Reading an antibody interface on a DUF4160 domain, one variant at a time

The surface this antibody covers on its target, a DUF4160 domain-containing protein from Flavobacteriales, has two characters. One part is a loop near the start of the chain, rich in proline and carrying an arginine. The other is a run of helices that presents greasy and aromatic side chains with acidic ones scattered among them. A binder here has to satisfy both. Every structure and every outcome below comes from a computer model and none from an experiment, so whether any of these designs truly binds is unknown.

The target sequence: MRVLGTIPHPRFKIVAYTLENQFYVEIEAGPMKQCHKLHKEQAKNLEGIRQWLDETFLDETYQLFERMYTASQDSVKRHFKD

The starting antibody, heavy chain (VH) and light chain (VL): VH: QVQLVQSGAEVKKPGSSVKVSCKASGGIIKNYDISWVRQAPGQGLEWMGWIAPLFGMTNYAQKFQGRVIITADESSNTAYMELNSLKSEDTAVYYCAKAFRPLDSSGRQLLSGGLDIWGQGTMVTVSS VL: DIVLTQTPLSLPVSLGDQASISCRSSQSVLGSNTYLYLHWYLQKPGQSPKLLIYKISNRASGVPDRFSGSGSGTDFTLKISRVEAEDLGVYFCSQDDGGVIYTFGAGTKLELK

Predicted starting complex, target first:
Amino acid sequence: MRVLGTIPHPRFKIVAYTLENQFYVEIEAGPMKQCHKLHKEQAKNLEGIRQWLDETFLDETYQLFERMYTASQDSVKRHFKD
Amino acid sequence: QVQLVQSGAEVKKPGSSVKVSCKASGGIIKNYDISWVRQAPGQGLEWMGWIAPLFGMTNYAQKFQGRVIITADESSNTAYMELNSLKSEDTAVYYCAKAFRPLDSSGRQLLSGGLDIWGQGTMVTVSS
Amino acid sequence: DIVLTQTPLSLPVSLGDQASISCRSSQSVLGSNTYLYLHWYLQKPGQSPKLLIYKISNRASGVPDRFSGSGSGTDFTLKISRVEAEDLGVYFCSQDDGGVIYTFGAGTKLELK
Repeated sequence: MRVLGTIPHPRFKIVAYTLENQFYVEIEAGPMKQCHKLHKEQAKNLEGIRQWLDETFLDETYQLFERMYTASQDSVKRHFKD
Repeated sequence: QVQLVQSGAEVKKPGSSVKVSCKASGGIIKNYDISWVRQAPGQGLEWMGWIAPLFGMTNYAQKFQGRVIITADESSNTAYMELNSLKSEDTAVYYCAKAFRPLDSSGRQLLSGGLDIWGQGTMVTVSS
Repeated sequence: DIVLTQTPLSLPVSLGDQASISCRSSQSVLGSNTYLYLHWYLQKPGQSPKLLIYKISNRASGVPDRFSGSGSGTDFTLKISRVEAEDLGVYFCSQDDGGVIYTFGAGTKLELK
């Protein structure tokens, strides 16, 4: 798996990788990370990945990260009090 | 009905540091993105940096990188901005402000909506 | 680096006048993974800035409908249909990147003739 490039964002660390006929796109904010697999025939290149990472998707992703973190912390609170 | 209340005015000597506090009421600071913006006398507004306290993420304006530290403390419900190596040019009113995250037509919370709640400002005077 | 250029820097008016303030961005709000939205603030003397218009044309809560924002690309306008005494102060346009990084215009002072 080889780094294709990074995509600047003020909230996210975004790194795209290439392996065989697929891209792997990692999106990270704080303790939360998602990894997405895209066929090269869909996105074609880094610019296609940038188009896919539109405002709607990234806004939704940040809210999902907040909910994932809250759920994780609620579990910590139930089991690791203080 | 969130309110942000800042610490009082300070007079500082060149080379020293200042730490301004921004206490939230009517809300939980950890749930807000907080920016720090300053205004020199008779001048415009200058963004200094930002914190998302939930994740502890920060982003600083290049001009202040290395001199500014923005933090938040959940237990005291307070955000802080520390500016080091003060110069006379740092004489300004310092504001904390909360980002507005409006809903779109489908009920999704957007990340870009400006700064809707501002603290009252903290005058920092740097003089010999 | 985004530069926001406001014109005019000073706008003398009579009460009841229409007023129009322009803001030009050095960078378009389209064509990147970060979206650059323009906002308008009013700062009255001795007060903190107050959000008036967010995302080009949306009025913030409690802002009268005599305020309207418009624009696209790099050119943006704030209009006040009938200036009232409470509208006097300094108007700033601002762009943010992802709700994080903010840039402000130099301000336009709306003042009585």

Residues are numbered straight along each chain as shown, not by an antibody scheme. In the starting model, VH F55 reached into a greasy patch made by the target's P31, Y62, F65 and Y69, with E66 beside it, and VH L54 sat next to it against E66 and Y69. Charge was paired in three places: VH D33 with the target's R11, VH R101 with E66, and VH R108 with E60. VH L111 lay among R11, D59 and Y62. The light chain covered the other side, with VL Y35 and Y37 at E55, and D97, G98, V100 and I101 along P10 and R11. Each variant below was built on the running best, meaning the best-ranked design up to that point.

The first variant carried three replacements, VH L54V, VH F55G and VL T34P. It brought a large predicted loss, and the starting design stayed the running best. VH L54 and F55 had filled the greasy patch around Y62, F65 and Y69, while VL T34 had no steady contact with the target. The model did not settle on a trustworthy pose for the variant, so its new contacts can't be read. A likely reason is size: glycine has no side chain with which to replace phenylalanine's broad contact. The three changes came together, though, so the blame can't be divided.

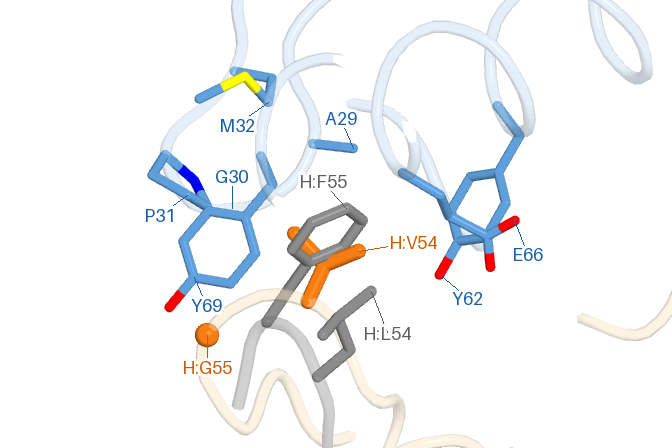
VH L54V and F55G, with the variant laid onto the earlier design's pose; the old side chains are gray, the new ones orange, and the target's residues, including P31, Y62, E66 and Y69, blue. Dashes in these pictures mark polar contacts in a single prediction; the text counts only contacts that most of the models share.

Next came a single replacement, VH L110S. It gave a plain predicted gain and became the running best, so S110 was carried forward. The leucine had only grazed the target's D59, and the serine made similarly light contact with D59 and E55. The neighboring VH L111 also picked up a hydrogen bond from its backbone to D59. One inference is that a small polar side chain sits more easily beside two acids than a greasy one does.

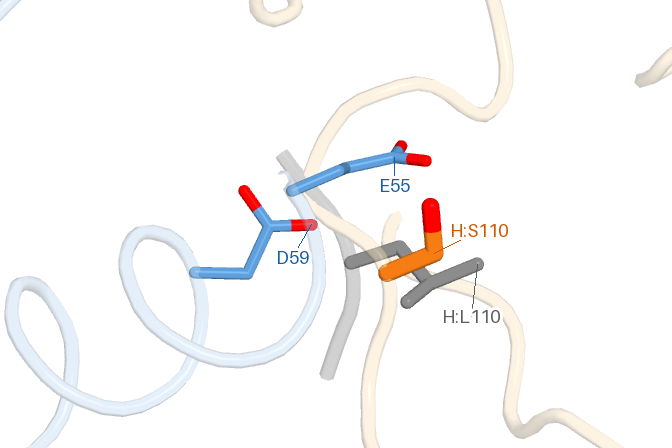
VH L110S beside the target's E55 and D59.

Another variant combined VH R101K, VH S112I and VL G99F. The result was a large predicted loss, and none of the three was kept. In the running best, VH R101 formed a salt bridge with E66 while lying close to the like-charged R11. VH S112 and VL G99 only brushed E55 and R11. Lysine keeps the positive charge, so charge alone does not account for the drop. With no dependable pose for the variant, the contacts can't say which replacement did the harm.

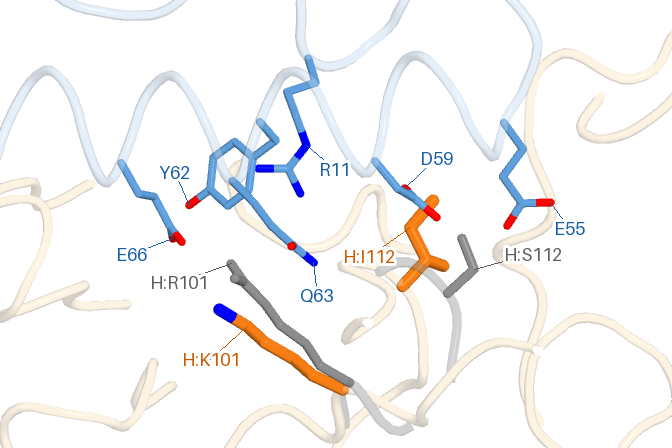
VH R101K and S112I, drawn with target residues including R11, E55, D59 and E66.

VH N59F, VL Y35H and VL D97V were then tried together. The model predicted essentially no change, and the running best was left as it was. VH F59 pressed against P10, which N59 had merely touched. VL H35 kept its place against E55, and VL V97 kept the contact with P10 that D97 had made. VL N33 also gained a hydrogen bond to the backbone of the target's R50. A modest reading is that P10, being nonpolar, accepts greasy neighbors without demanding them. The flat outcome could also hide small effects that cancel.

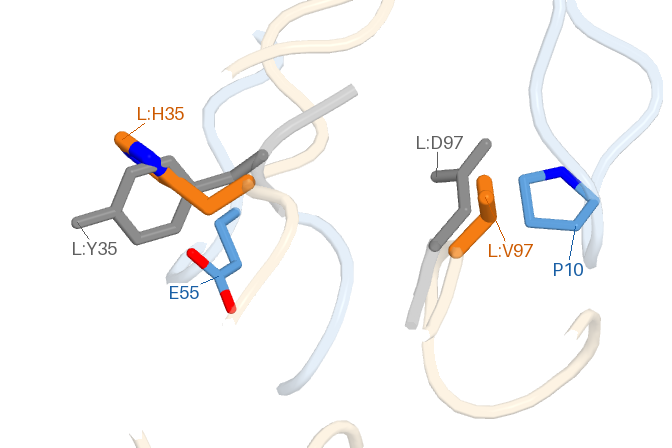
VL Y35H and D97V near the target's P10 and E55.

The following variant changed VH S110K, VL D97Y and VL G99I. It took a large predicted loss, and S110 stayed. On paper the lysine looked attractive, since it formed a salt bridge with E55 and a hydrogen bond to T56. Elsewhere, VL Y97 had no steady contact with the target, whereas D97 had rested on P10. VL I99 only skimmed H9 and P10. On the heavy chain, F55 lost its contact with G30, M57 lost R11 and L111 lost Q63. The new salt bridge evidently did not make up for the rest, but the contacts do not show which replacement was at fault.

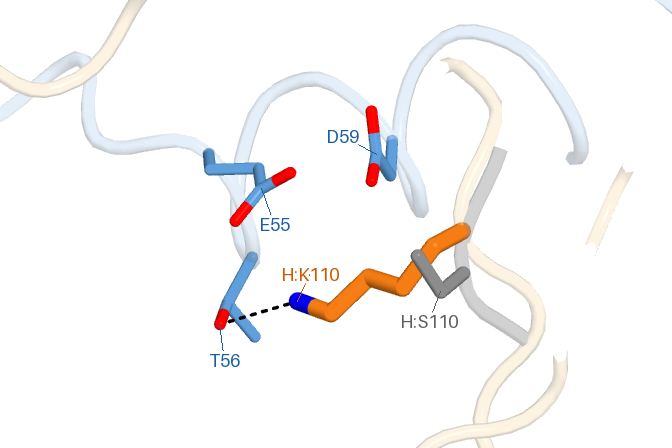
VH S110K with the target's E55, T56 and D59.

VH A52V and VH L54M came as a pair, and the pair produced a plain predicted loss. The running best was unchanged. Methionine at 54 still lay against E66 and Y69, just as leucine had, and V52 touched Y62 lightly, as A52 had, while also grazing R11. The differences were at a distance: VH M57 lost its contact with R11 and VH L111 lost Q63, although VL Y35 gained L58. Since the replaced residues kept their own contacts, the contact list gives no firm reason for the drop.

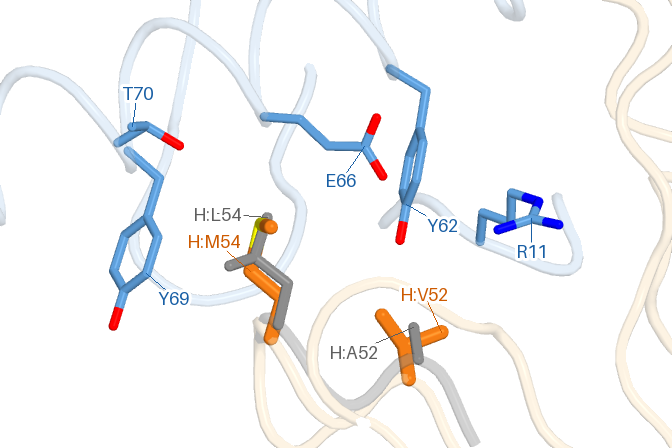
VH A52V and L54M, with the target's R11, Y62, E66 and Y69 among the residues drawn.

Three neighbors in the third heavy-chain loop changed next: VH Q109L, VH S110T and VH L111F. This was a large predicted loss, so all three positions kept their earlier residues. L109 held the backbone hydrogen bond to Q63 and added side-chain contact with the same residue. T110 still touched D59 but no longer E55. F111 stayed against R11, D59 and Y62, but lost its contact with Q63 and its backbone hydrogen bond to D59. Phenylalanine's larger, flat ring may fit less well where leucine sat, though the other two replacements can't be cleared.

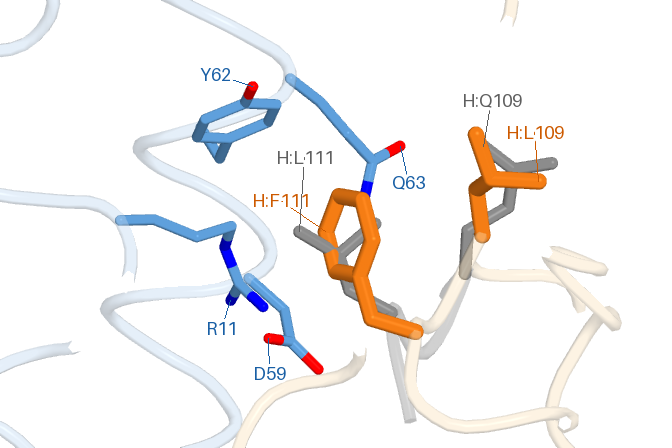
VH Q109L and L111F with the target's R11, D59, Y62 and Q63.

On the light chain, VL G98E and VL V100G were tried together. They cost a large predicted loss, and neither was kept. G98 had made a backbone hydrogen bond to R11; E98 lost it and leaned on P8 instead. V100 had lain against P10 and R11, and G100 replaced that with a backbone hydrogen bond to P10. Across the interface, VH F55 gave up G30 and P31. The likeliest simple reason is that glycine has no side chain to cover P10 and R11, but the glutamate may share the blame.

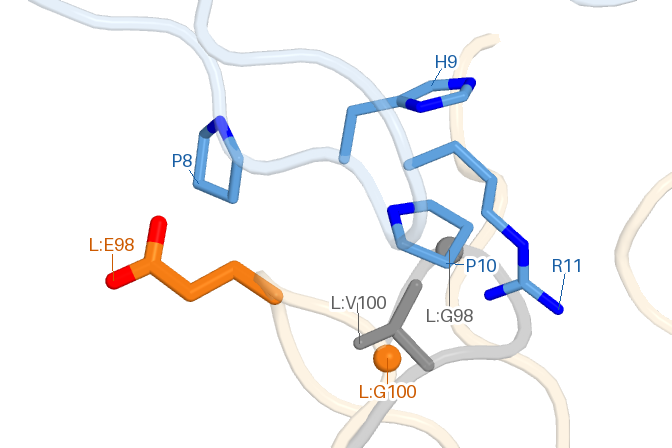
VL G98E and V100G, with the old binder laid onto the new pose, near the target's P8, H9, P10 and R11.

The next set was VH L54Y, VH F55G and VL V100I. Again there was a large predicted loss, and the running best held. At this stage VH F55 touched G30, P31, M32, Y62, F65, E66 and Y69, the widest reach of any binder side chain. Its removal is again a plausible cause, as glycine offers nothing to fill the patch. The model gave no reliable pose, so the effects of Y54 and I100 remain unknown.

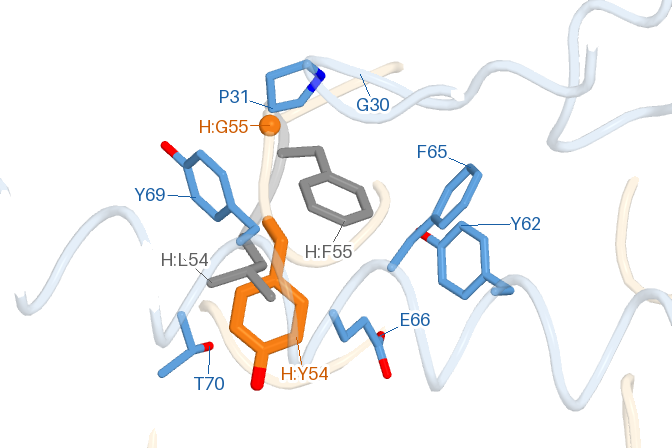
VH L54Y and F55G, with the variant laid onto the earlier design's pose, near target residues including P31, Y62, F65 and Y69.

VH F55L and VL Y37H followed. This pair brought a plain predicted gain and became the running best, so L55 and H37 were both carried forward. Leucine kept P31, Y62, F65, E66 and Y69 but let go of G30 and M32. VL H37 kept the hydrogen bond to E55 that Y37 had made. VL Y35, itself unchanged, gained contacts with H9 and L58. Leucine is smaller than phenylalanine but still greasy, which may suit the patch; the contacts do not say which of the two replacements helped.

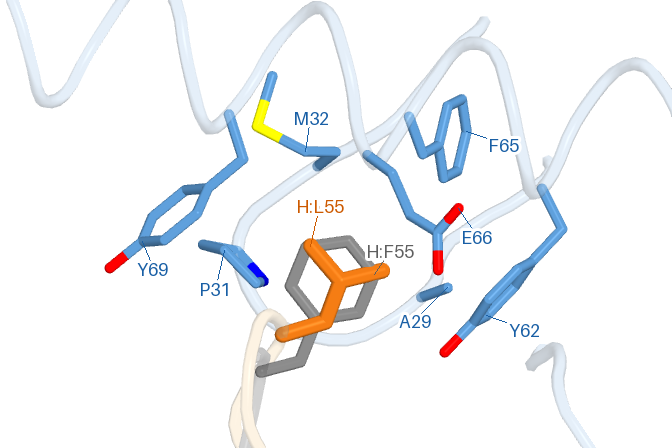
VH F55L against target residues including P31, Y62, F65, E66 and Y69.

VH Q109I, VL D97Y and VL G98A were introduced together on that design. The model returned another plain predicted gain, and all three joined the running best. VH I109 kept the backbone hydrogen bond to Q63 and added side-chain contact with it. VL Y97 lay against P10, where D97 had been, and VL A98 also reached P10 while keeping the backbone hydrogen bond to R11. VL N33 lost its contact with R50. An aromatic ring and a small methyl group both suit a proline, which may be part of the reason, but the three can't be ranked.

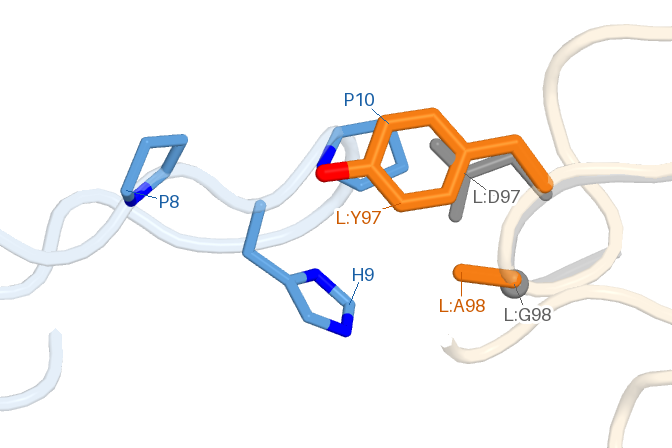
VL D97Y and G98A near the target's P8, H9 and P10.

A further variant made VH L55F, VL H37Y and VL A98S, returning the first two positions to their starting residues. It was a plain predicted loss, so L55, H37 and A98 stayed. The contacts alone would have suggested otherwise. F55 regained G30 and lost nothing, Y37 kept its hydrogen bond to E55, S98 added one to H9, and VL Y97 gained one to the backbone of P8. The contacts do not explain this result, a reminder that a longer list of them is not always a better interface.

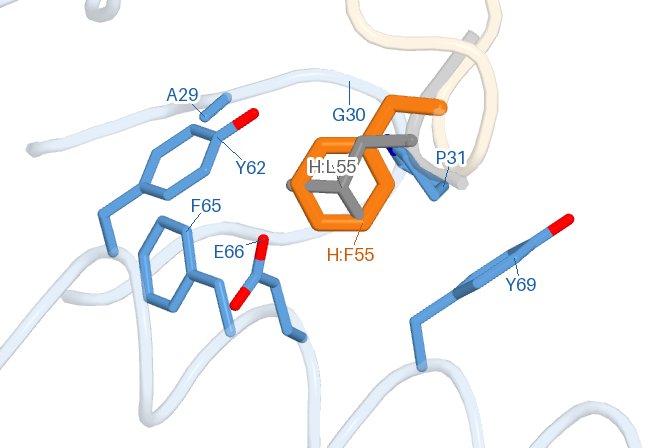
VH L55F with target residues including G30, P31, Y62, F65 and Y69.

VH L54R was tested alone. The outcome was a plain predicted loss, and because nothing else changed, it can be assigned to this position. Arginine kept contact with E66 but lost Y69, and the neighboring VH L55 lost P31. Opposite charges might have been expected to help at E66, yet no salt bridge appeared. The probable reason is that a long charged side chain is a poor substitute for a compact greasy one beside Y69.

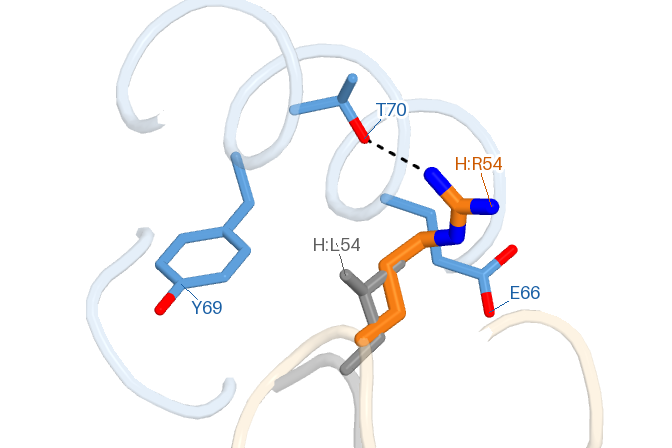
VH L54R near the target's E66, Y69 and T70.

VH L55P was paired with VL Y97D, which put the starting aspartate back. The predicted loss was large, and L55 and Y97 remained. P55 kept only P31 and Y69, giving up Y62, F65 and E66, whereas D97 still touched P10. Proline's smaller side chain probably covers less of the greasy patch, although the aspartate may have added to the loss.

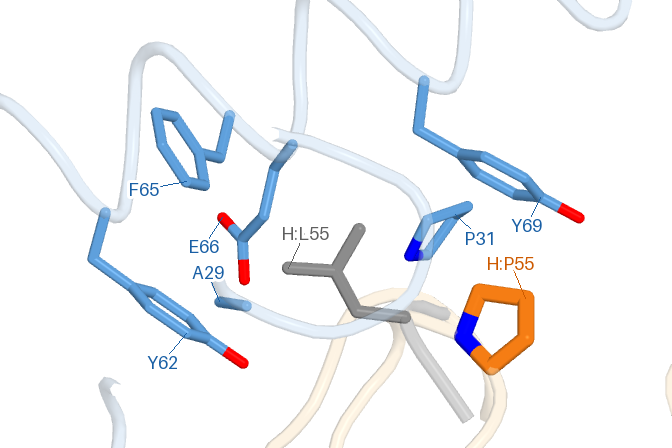
VH L55P with target residues including P31, Y62, F65, E66 and Y69.

VH D33Q, VH L111M and VL H37F were then combined. They led to a large predicted loss, and the running best stood. Q33 only grazed R11 and Y62, where D33 had held R11 in a salt bridge. M111 kept D59, Y62 and Q63 but no longer lay against R11, which it met only through a backbone hydrogen bond. F37 still touched E55 without a hydrogen bond. The clearest candidate is charge, since neutral glutamine cannot form a salt bridge with R11, but all three changes may have contributed.

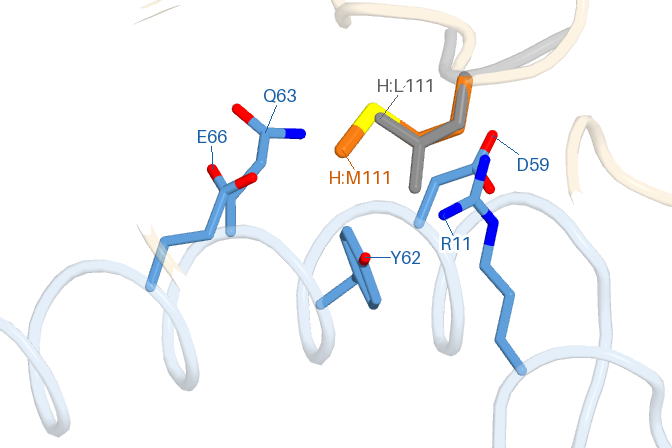
VH L111M with target residues including R11, D59, Y62 and Q63.

The best design overall is therefore the one that carries VH F55L, Q109I and L110S with VL Y37H, D97Y and G98A. Against the starting design it shows a large predicted gain, with a confidently modelled interface.

The best-ranked antibody, VH and VL: VH: QVQLVQSGAEVKKPGSSVKVSCKASGGIIKNYDISWVRQAPGQGLEWMGWIAPLLGMTNYAQKFQGRVIITADESSNTAYMELNSLKSEDTAVYYCAKAFRPLDSSGRISLSGGLDIWGQGTMVTVSS VL: DIVLTQTPLSLPVSLGDQASISCRSSQSVLGSNTYLHLHWYLQKPGQSPKLLIYKISNRASGVPDRFSGSGSGTDFTLKISRVEAEDLGVYFCSQDYAGVIYTFGAGTKLELK

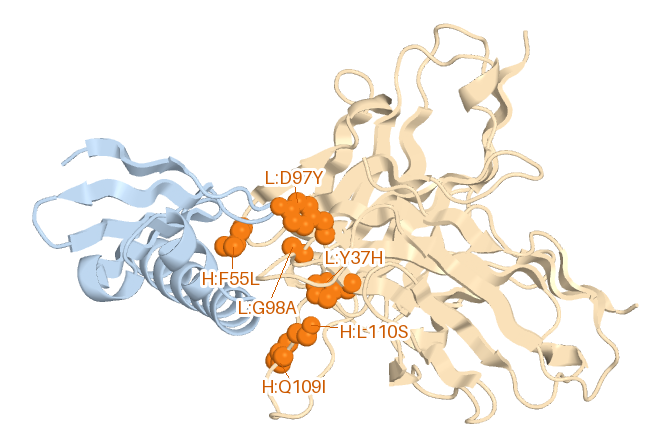
The whole complex, with the target in pale blue, the binder in pale orange, and the side chains that differ from the start as orange spheres.

What does this target want from a binder? The predictions favor a greasy side chain at VH 55 to fill the patch formed by P31, Y62, F65 and Y69. Leucine ranked best there, and the variants with glycine or proline all fell far behind. VH 54 favors leucine: arginine lost on its own, while valine, methionine and tyrosine lost only in company. Charge should stay matched, with an acid at VH 33 for R11 and arginine at VH 101 for E66, though both were tested only within groups. VH R108, paired with E60, was never changed. At VH 110, beside E55 and D59, small and polar serine beat leucine on its own, and a lysine that gained a salt bridge still came in a losing set. Leucine is the safest choice at VH 111, and isoleucine at VH 109 arrived with a gain.

On the light chain, the predictions favor a side chain at position 37 that can hydrogen bond to E55, with histidine in the best design. Tyrosine at 97 and alanine at 98 suit P10 in that design, though tyrosine also appeared in a losing set. Valine at 100 is worth keeping over glycine. The things to avoid are emptying the greasy patch, putting charge at VH 54, giving up the partner of R11, and trusting a new contact simply because it adds to the count.